# Mutating a nanobody against SRP19

The target is the signal recognition particle 19 kDa protein (SRP19) from Methanopyri.

Target sequence: MAETPTVKLKGKDRIVVWPAYFDADRSRSEGRKVPKRLAVRNPRLTELRHIAEKLGLNPKVQRDKRYPKRWWDDKGRLIVDKVESKRKTLLMIAEKLKERRES

Starting nanobody, numbered sequentially along the chain: QVQLQESGGGLVQAGGSLRLSCAASGRTSWISEMGWFRQAPGKEREFVTAISWSSGSTNYADSVKGRFTISRDNAKNTAYLQMNSLKPEDTAVYYCAGSVGDDDEPNRIYLYWGQGTQVTVSS

Computed backbone of the complex, before any changes:
Amino acid sequence: MAETPTVKLKGKDRIVVWPAYFDADRSRSEGRKVPKRLAVRNPRLTELRHIAEKLGLNPKVQRDKRYPKRWWDDKGRLIVDKVESKRKTLLMIAEKLKERRES
Amino acid sequence: QVQLQESGGGLVQAGGSLRLSCAASGRTSWISEMGWFRQAPGKEREFVTAISWSSGSTNYADSVKGRFTISRDNAKNTAYLQMNSLKPEDTAVYYCAGSVGDDDEPNRIYLYWGQGTQVTVSS
């Protein structure tokens, strides 16, 4: 059935999304979690948050405050609603990220 | 994105044949695998078959091996499902699906789905 999984059974679970998951310059063992053809160079937390908002995933930003002088840059992670599985949710985000970067 | 359009469904007698088509449009270079799933009334959607876009490698559910054949025409961005020796148990809505992934990656995730085409096999 070609259902929209998020619409019918939007999960109660949330997942952690790190920018490194989408980084084309990382191998899978280095933390990339999406196919390289859908990865981008230097993924930014702010663009991921924007995409998650557009997808209706209710993003919340958790910033890393350990290094204030080096954290003026876009450091941290997102917490988003899960769509069926973590892998599927990450692929949905990656698709939109790649589309925006290539448009 | 990627849009998938099925065609070829219909009513057929047991023992007969049907050929389904699935045409992909949009950003078709993102597709790594095309497949078919089916869902009978009151049952969960189940995998039927898939073909790798680059290698042509195929996988079949045990229930259809020897009777169904998946093929592809990369120039037309189209996958085909030839269904032979049809049984009443094959009655379902058949959905074309497309995945994004590297060719050697297990547990492919199907992001793109068609609207479905009804196949009814009468006894």

All structures and binding outcomes here are computed predictions of the interface, with no experiment behind them.

## Round 1: W30R

With W30R, the complex is predicted to form less readily. The mutation trades a broad aromatic ring in the binder's CDR1 for a flexible, positively charged side chain. Neither the starting nanobody nor the variant can be placed reliably on the target, so there are no contacts to explain the loss. The starting design remains the parent sequence.

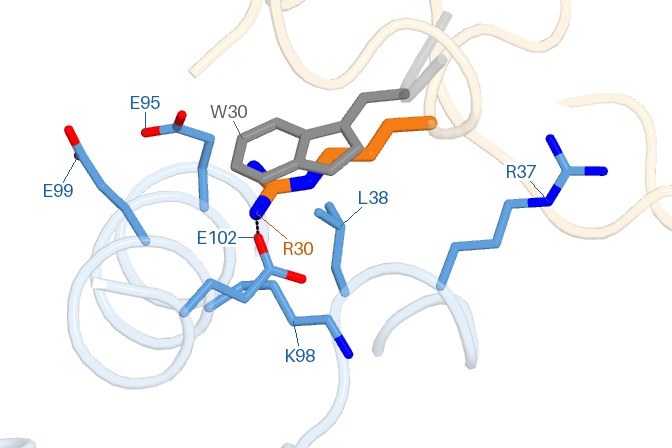
W30R with target Arg37, Leu38, Glu95, Lys98, Glu99 and Glu102, showing the old side chain in gray, the new one in orange and target residues in blue. In every panel, a dashed line is a polar contact in that particular model; the description keeps to bonds found in a majority of the models.

## Round 2: R27Q

Set against the parent sequence, R27Q gives weaker predicted binding. Glutamine keeps this CDR1 position long and polar but removes its charge. That charge may matter, although neither version docks consistently enough to show how. The binder keeps Arg27.

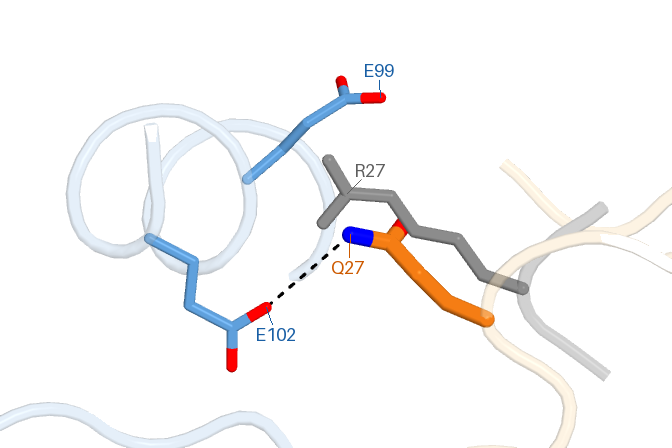
R27Q with target Glu99 and Glu102.

## Round 3: I109F

In terms of predicted binding, I109F is an improvement over the parent sequence. The nanobody now settles into a credible pose, with Phe109 of CDR3 lying against target Arg87, Lys88 and Leu91. Arginine and lysine have long aliphatic stems beneath their charges, and together with the leucine these probably offer a surface that a flat ring covers better than isoleucine can. I109F is carried forward.

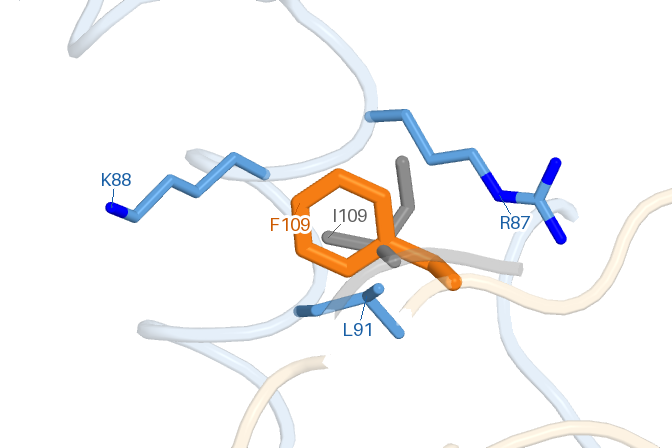
I109F with target Arg87, Lys88 and Leu91.

## Round 4: S99G+R108P

For S99G+R108P, modelled binding improves greatly relative to the parent sequence. Neither CDR3 position does much directly: residue 99 has no lasting target contact before or after, and Pro108 only grazes target Arg87, as Arg108 did. Elsewhere, the backbone of binder Ser29 gains a hydrogen bond to target Arg37, while binder Val100 comes off target Pro35.

These small shifts hardly explain so large a gain. Glycine and proline may favor a suitable loop shape, and removing an arginine beside target Arg87 may ease repulsion. The two effects cannot be separated, and both mutations join the parent sequence.

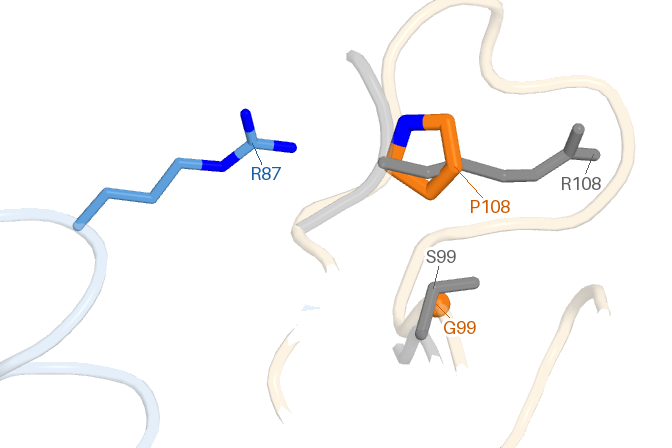
S99G+R108P with target Arg87.

## Round 5: V100D

Carrying V100D, the nanobody is expected to bind far worse than the parent sequence. Val100 in CDR3 rests against target Leu38 and Leu91, and with aspartate there the complex has no dependable pose. The likely problem is the cost of stripping water from a carboxylate to set it against leucines. Val100 stays.

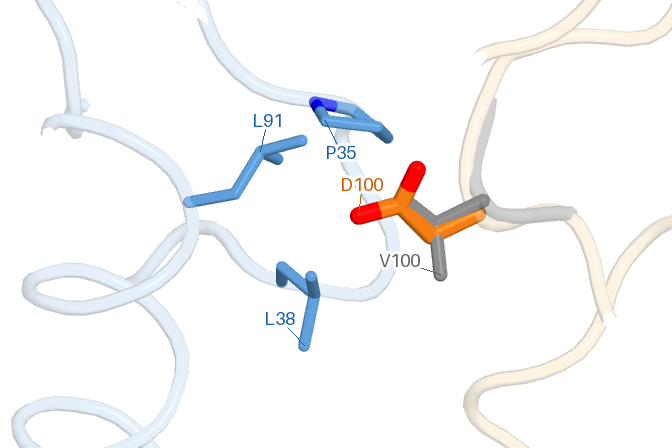
V100D, with the variant laid onto the parent's pose, beside target Pro35, Leu38 and Leu91.

## Round 6: S32G

After S32G, the modelled complex forms less readily. Serine and glycine at this CDR1 position both merely brush target Arg37, so the contacts do not account for the difference. Glycine may loosen the loop and make it costlier to order on binding. Ser32 is retained.

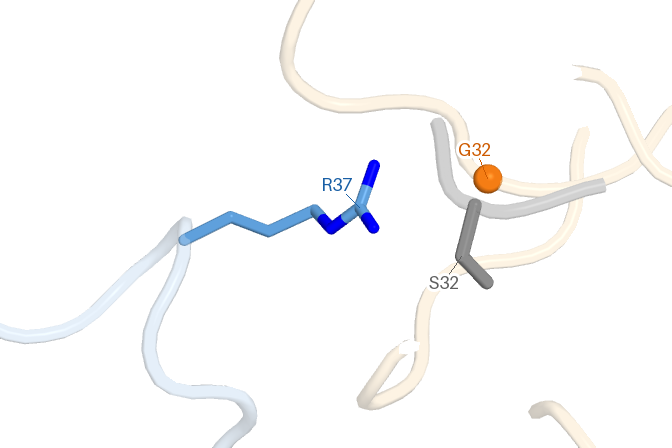
S32G with target Arg37.

## Round 7: S55L+F109V

Compared with the parent sequence, S55L+F109V is predicted to be much weaker. Binder position 55, in CDR2, makes no persistent contact as either residue. In CDR3, Val109 still meets target Arg87 and Leu91 but lacks the phenylalanine's contact with Lys88, and binder Val100 loses its hold on target Leu91.

Both isoleucine and valine at 109 have now appeared in poorer designs than phenylalanine, which suggests that this patch prefers the larger ring. A cost from S55L cannot be excluded, and neither mutation is kept.

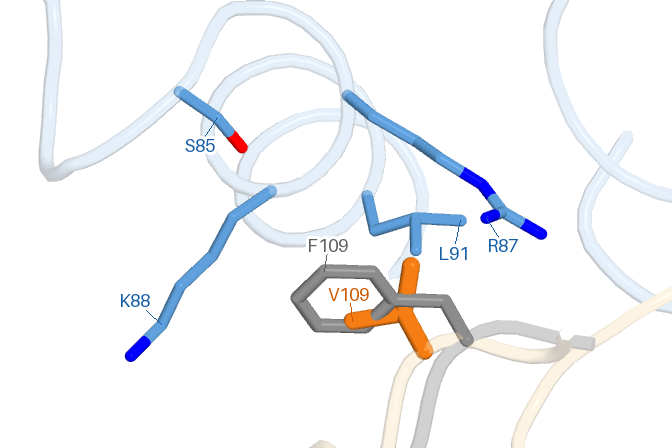
F109V with target Ser85, Arg87, Lys88 and Leu91.

## Round 8: D102Y+E105Q

For computed binding, D102Y+E105Q is a large step backward from the parent sequence. In the parent's CDR3, Asp102 forms salt bridges with target Arg28 and Arg32, sits against Pro35 and hydrogen-bonds to the backbone of Lys36. Binder Glu105 pairs with target Arg28 and Arg87.

With both acids gone, the nanobody no longer finds a well-defined position. This basic part of the target appears to need negative charge opposite it, though the double mutation cannot say which acid matters more. Both are retained.

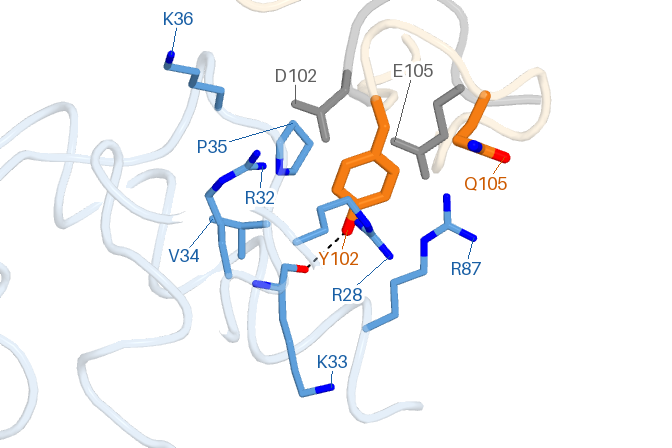
D102Y+E105Q with target Arg28, Arg32, Lys33, Val34, Pro35, Lys36 and Arg87.

## Round 9: R27K+G101R

With R27K+G101R, predicted binding deteriorates sharply relative to the parent sequence. In CDR1, Lys27 preserves the salt bridge to target Glu102 but gives up the arginine's packing against Glu99. In CDR3, the backbone hydrogen bond from Gly101 to target Arg37 disappears, and Arg101 only skims Pro35 and Arg37. Binder Asp103 also loses its salt bridge to Arg37.

New packing of binder Val100 on target Pro35, and of binder Glu105 on target Arg28, does not compensate. A bulky cation beside Arg37 is a plausible culprit, but R27K may share the blame. The pair is dropped.

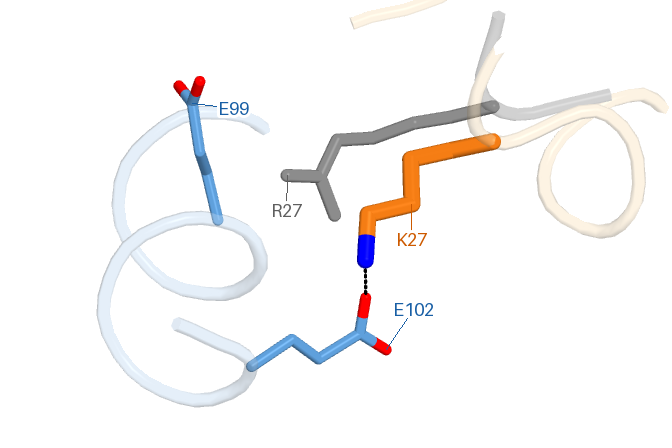
R27K with target Glu99 and Glu102.

## Round 10: S32D+D103A

Bearing S32D+D103A, the nanobody is predicted to bind much worse than the parent sequence. In effect, the acid that pairs with target Arg37 moves from CDR3 to CDR1. Asp32 packs against the arginine and forms a salt bridge where serine hardly reached it, while Ala103 is left with only a glancing contact. The backbone bond from binder Gly101 to Arg37 goes too.

Salt bridges to the same residue are apparently not interchangeable, perhaps because Asp103 holds Arg37 where the CDR3 backbone can meet it. The parent sequence stands.

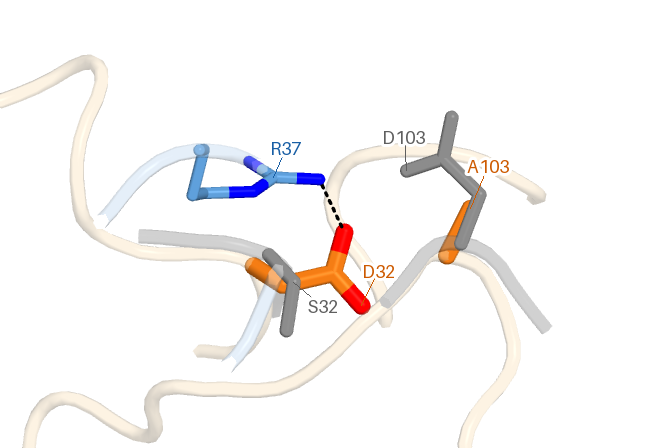
S32D+D103A with target Arg37.

## Round 11: E33A

With E33A, the complex is predicted to form more readily. Neither glutamate nor alanine at this CDR1 position keeps up any contact with the target, so the effect is presumably indirect. A small neutral residue might let the binder's loops settle more easily beside its acidic CDR3. E33A enters the parent sequence.

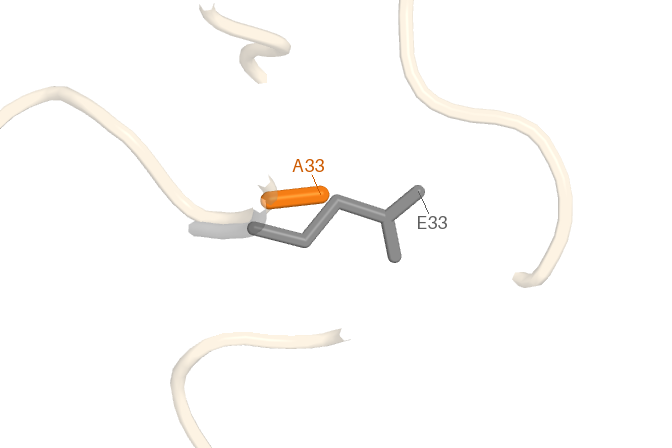
E33A, with no target residue near enough to draw.

## Round 12: G101E

Against the parent sequence, G101E gives far weaker modelled binding. Binder Gly101 hydrogen-bonds to target Arg37 through its backbone, whereas the glutamate variant cannot be docked with any confidence. Designs with either charge at 101 have now fared badly, which points to a need for glycine's small size or backbone freedom. Gly101 stays.

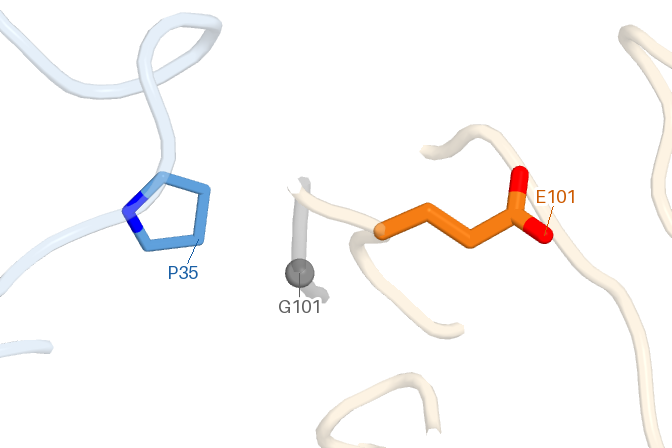
G101E with target Pro35.

## Round 13: E105W

In predicted binding, E105W is a major step back from the parent sequence. The salt bridges from binder Glu105 to target Arg28 and Arg87 vanish, and the tryptophan finds no stable partner. The rest of the interface rearranges: binder Asp104 picks up target Arg87 and the backbone of binder Ile31 bonds to target Arg37, while Gly101 and Asp103 lose their bonds to that arginine. Glu105 seems to hold CDR3 in register, and it is kept.

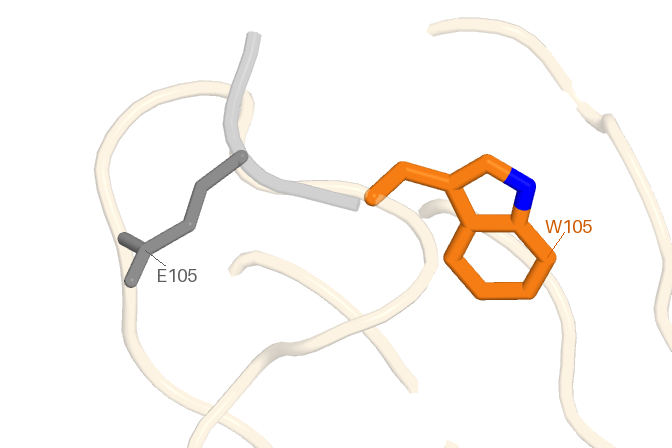
E105W, with the old binder laid onto the new pose and no target residue near enough to draw.

## Round 14: W30S

For W30S, computed binding falls steeply relative to the parent sequence. Trp30 in CDR1 spreads across target Leu38, Glu95, Lys98 and Glu99, whereas serine makes only faint contact with Arg37 and Leu38. The indole probably supplies a broad surface to cover the leucine and the stems of the charged residues. That would also fit the earlier loss with arginine, which is long but much more polar. Trp30 remains.

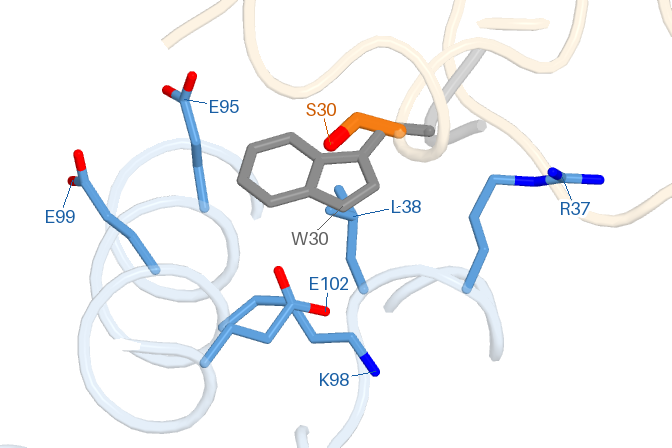
W30S with target Arg37, Leu38, Glu95, Lys98, Glu99 and Glu102.

## Round 15: S29L

Carrying S29L, the nanobody is expected to bind much like the parent sequence. This CDR1 residue hydrogen-bonds to target Arg37 through its main chain, and leucine does so just as serine does. The larger side chain adds no contact, and the mutation is not adopted.

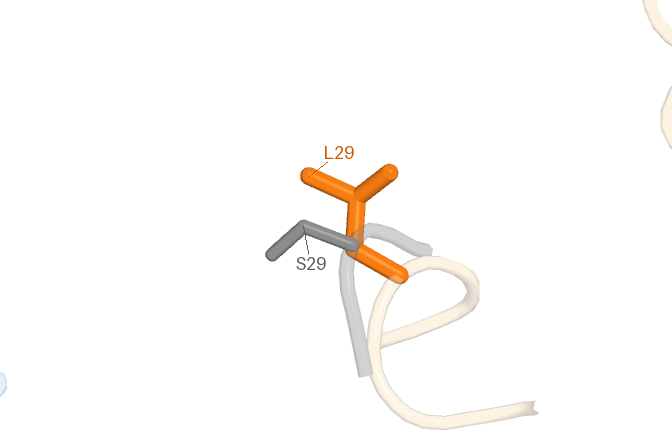
S29L, with no target residue close enough to show.

## Round 16: I31W

After I31W, the modelled complex forms far less readily. Like isoleucine, tryptophan at this CDR1 position scarcely reaches target Arg37. Its neighbors in the binder shift, however: Trp30 now leans on Arg37, and Ser29 loses its backbone bond to it. The extra bulk may distort the loop, since the contact changes alone seem small for such a loss. Ile31 is retained.

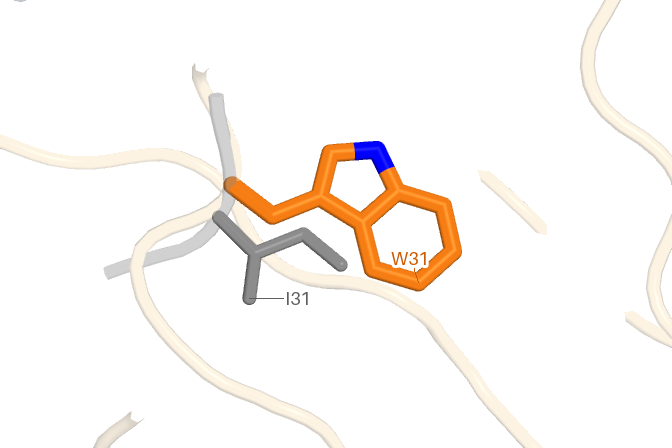
I31W, with no target residue within drawing range.

## Round 17: S29D

Next to the parent sequence, S29D is about equivalent in predicted binding. Binder Asp29 only brushes target Arg37, forming no salt bridge and losing the backbone hydrogen bond. That bond therefore looks dispensable, and is unlikely by itself to explain round 4 or round 16. The parent keeps Ser29.

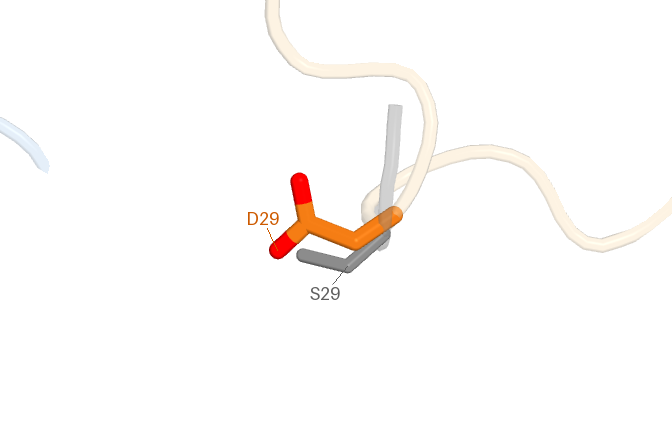
S29D, with no target residue near enough to appear.

## Round 18: D102W

In terms of modelled binding, D102W is a step backward from the parent sequence. The tryptophan in CDR3 lies along target Arg28, Arg32, Lys33, Val34 and Pro35, but forfeits the aspartate's salt bridges and its bond to the Lys36 backbone. Binder Glu105 also loses its salt bridge to target Arg28, and binder Ser29 its bond to target Arg37. Wider packing seems to repay only part of the lost charge pairing, and Asp102 stays.

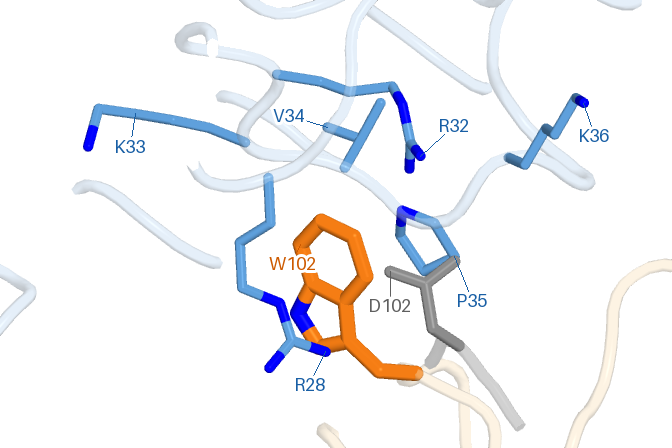
D102W with target Arg28, Arg32, Lys33, Val34, Pro35 and Lys36.

## The final design: E33A+S99G+R108P+I109F

The best design is the parent sequence established in round 11. It is predicted to bind far better than the starting nanobody, with moderate confidence in the modelled interface.

Final sequence: QVQLQESGGGLVQAGGSLRLSCAASGRTSWISAMGWFRQAPGKEREFVTAISWSSGSTNYADSVKGRFTISRDNAKNTAYLQMNSLKPEDTAVYYCAGGVGDDDEPNPFYLYWGQGTQVTVSS

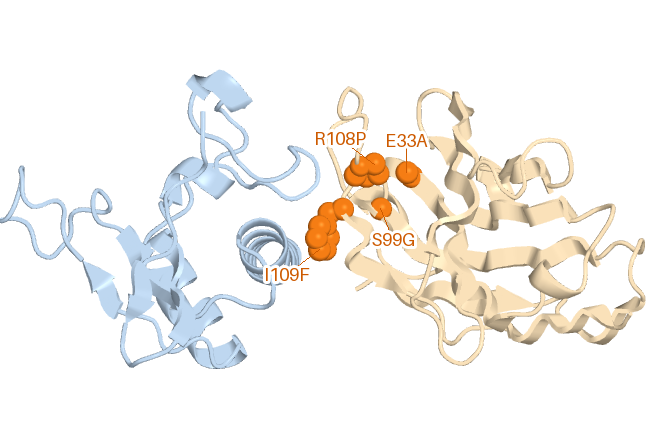
The final complex, with the target in pale blue, the binder in pale orange and the side chains that differ from the start as orange spheres.

## What this target wants from a binder

The predictions favor an acidic CDR3 with its charges precisely placed: Asp102 against target Arg28 and Arg32, Asp103 against Arg37, and Glu105 between Arg28 and Arg87. The target's acidic helix takes different partners, with binder Arg27 pairing with Glu102 and binder Tyr112 hydrogen-bonding to Glu95.

They also favor hydrophobic anchors: a large aromatic at binder position 30 over target Leu38 and the Glu95 to Glu99 stretch, valine at 100 against Leu38 and Leu91, and phenylalanine at 109 on Arg87, Lys88 and Leu91. The binder's backbone contributes through Gly101 and Asn107, which bond to target Arg37 and Arg87 respectively. Ala33 and the Gly99 and Pro108 pair are favored despite little direct contact, possibly through loop shape, while position 29 tolerates quite different side chains.

The changes to avoid, on these predictions, are removing or relocating the interface acids of CDR3, putting a charge at 100 or a long side chain at 101, shrinking the aromatic anchors, neutralizing Arg27, and introducing bulk at 31 or glycine at 32.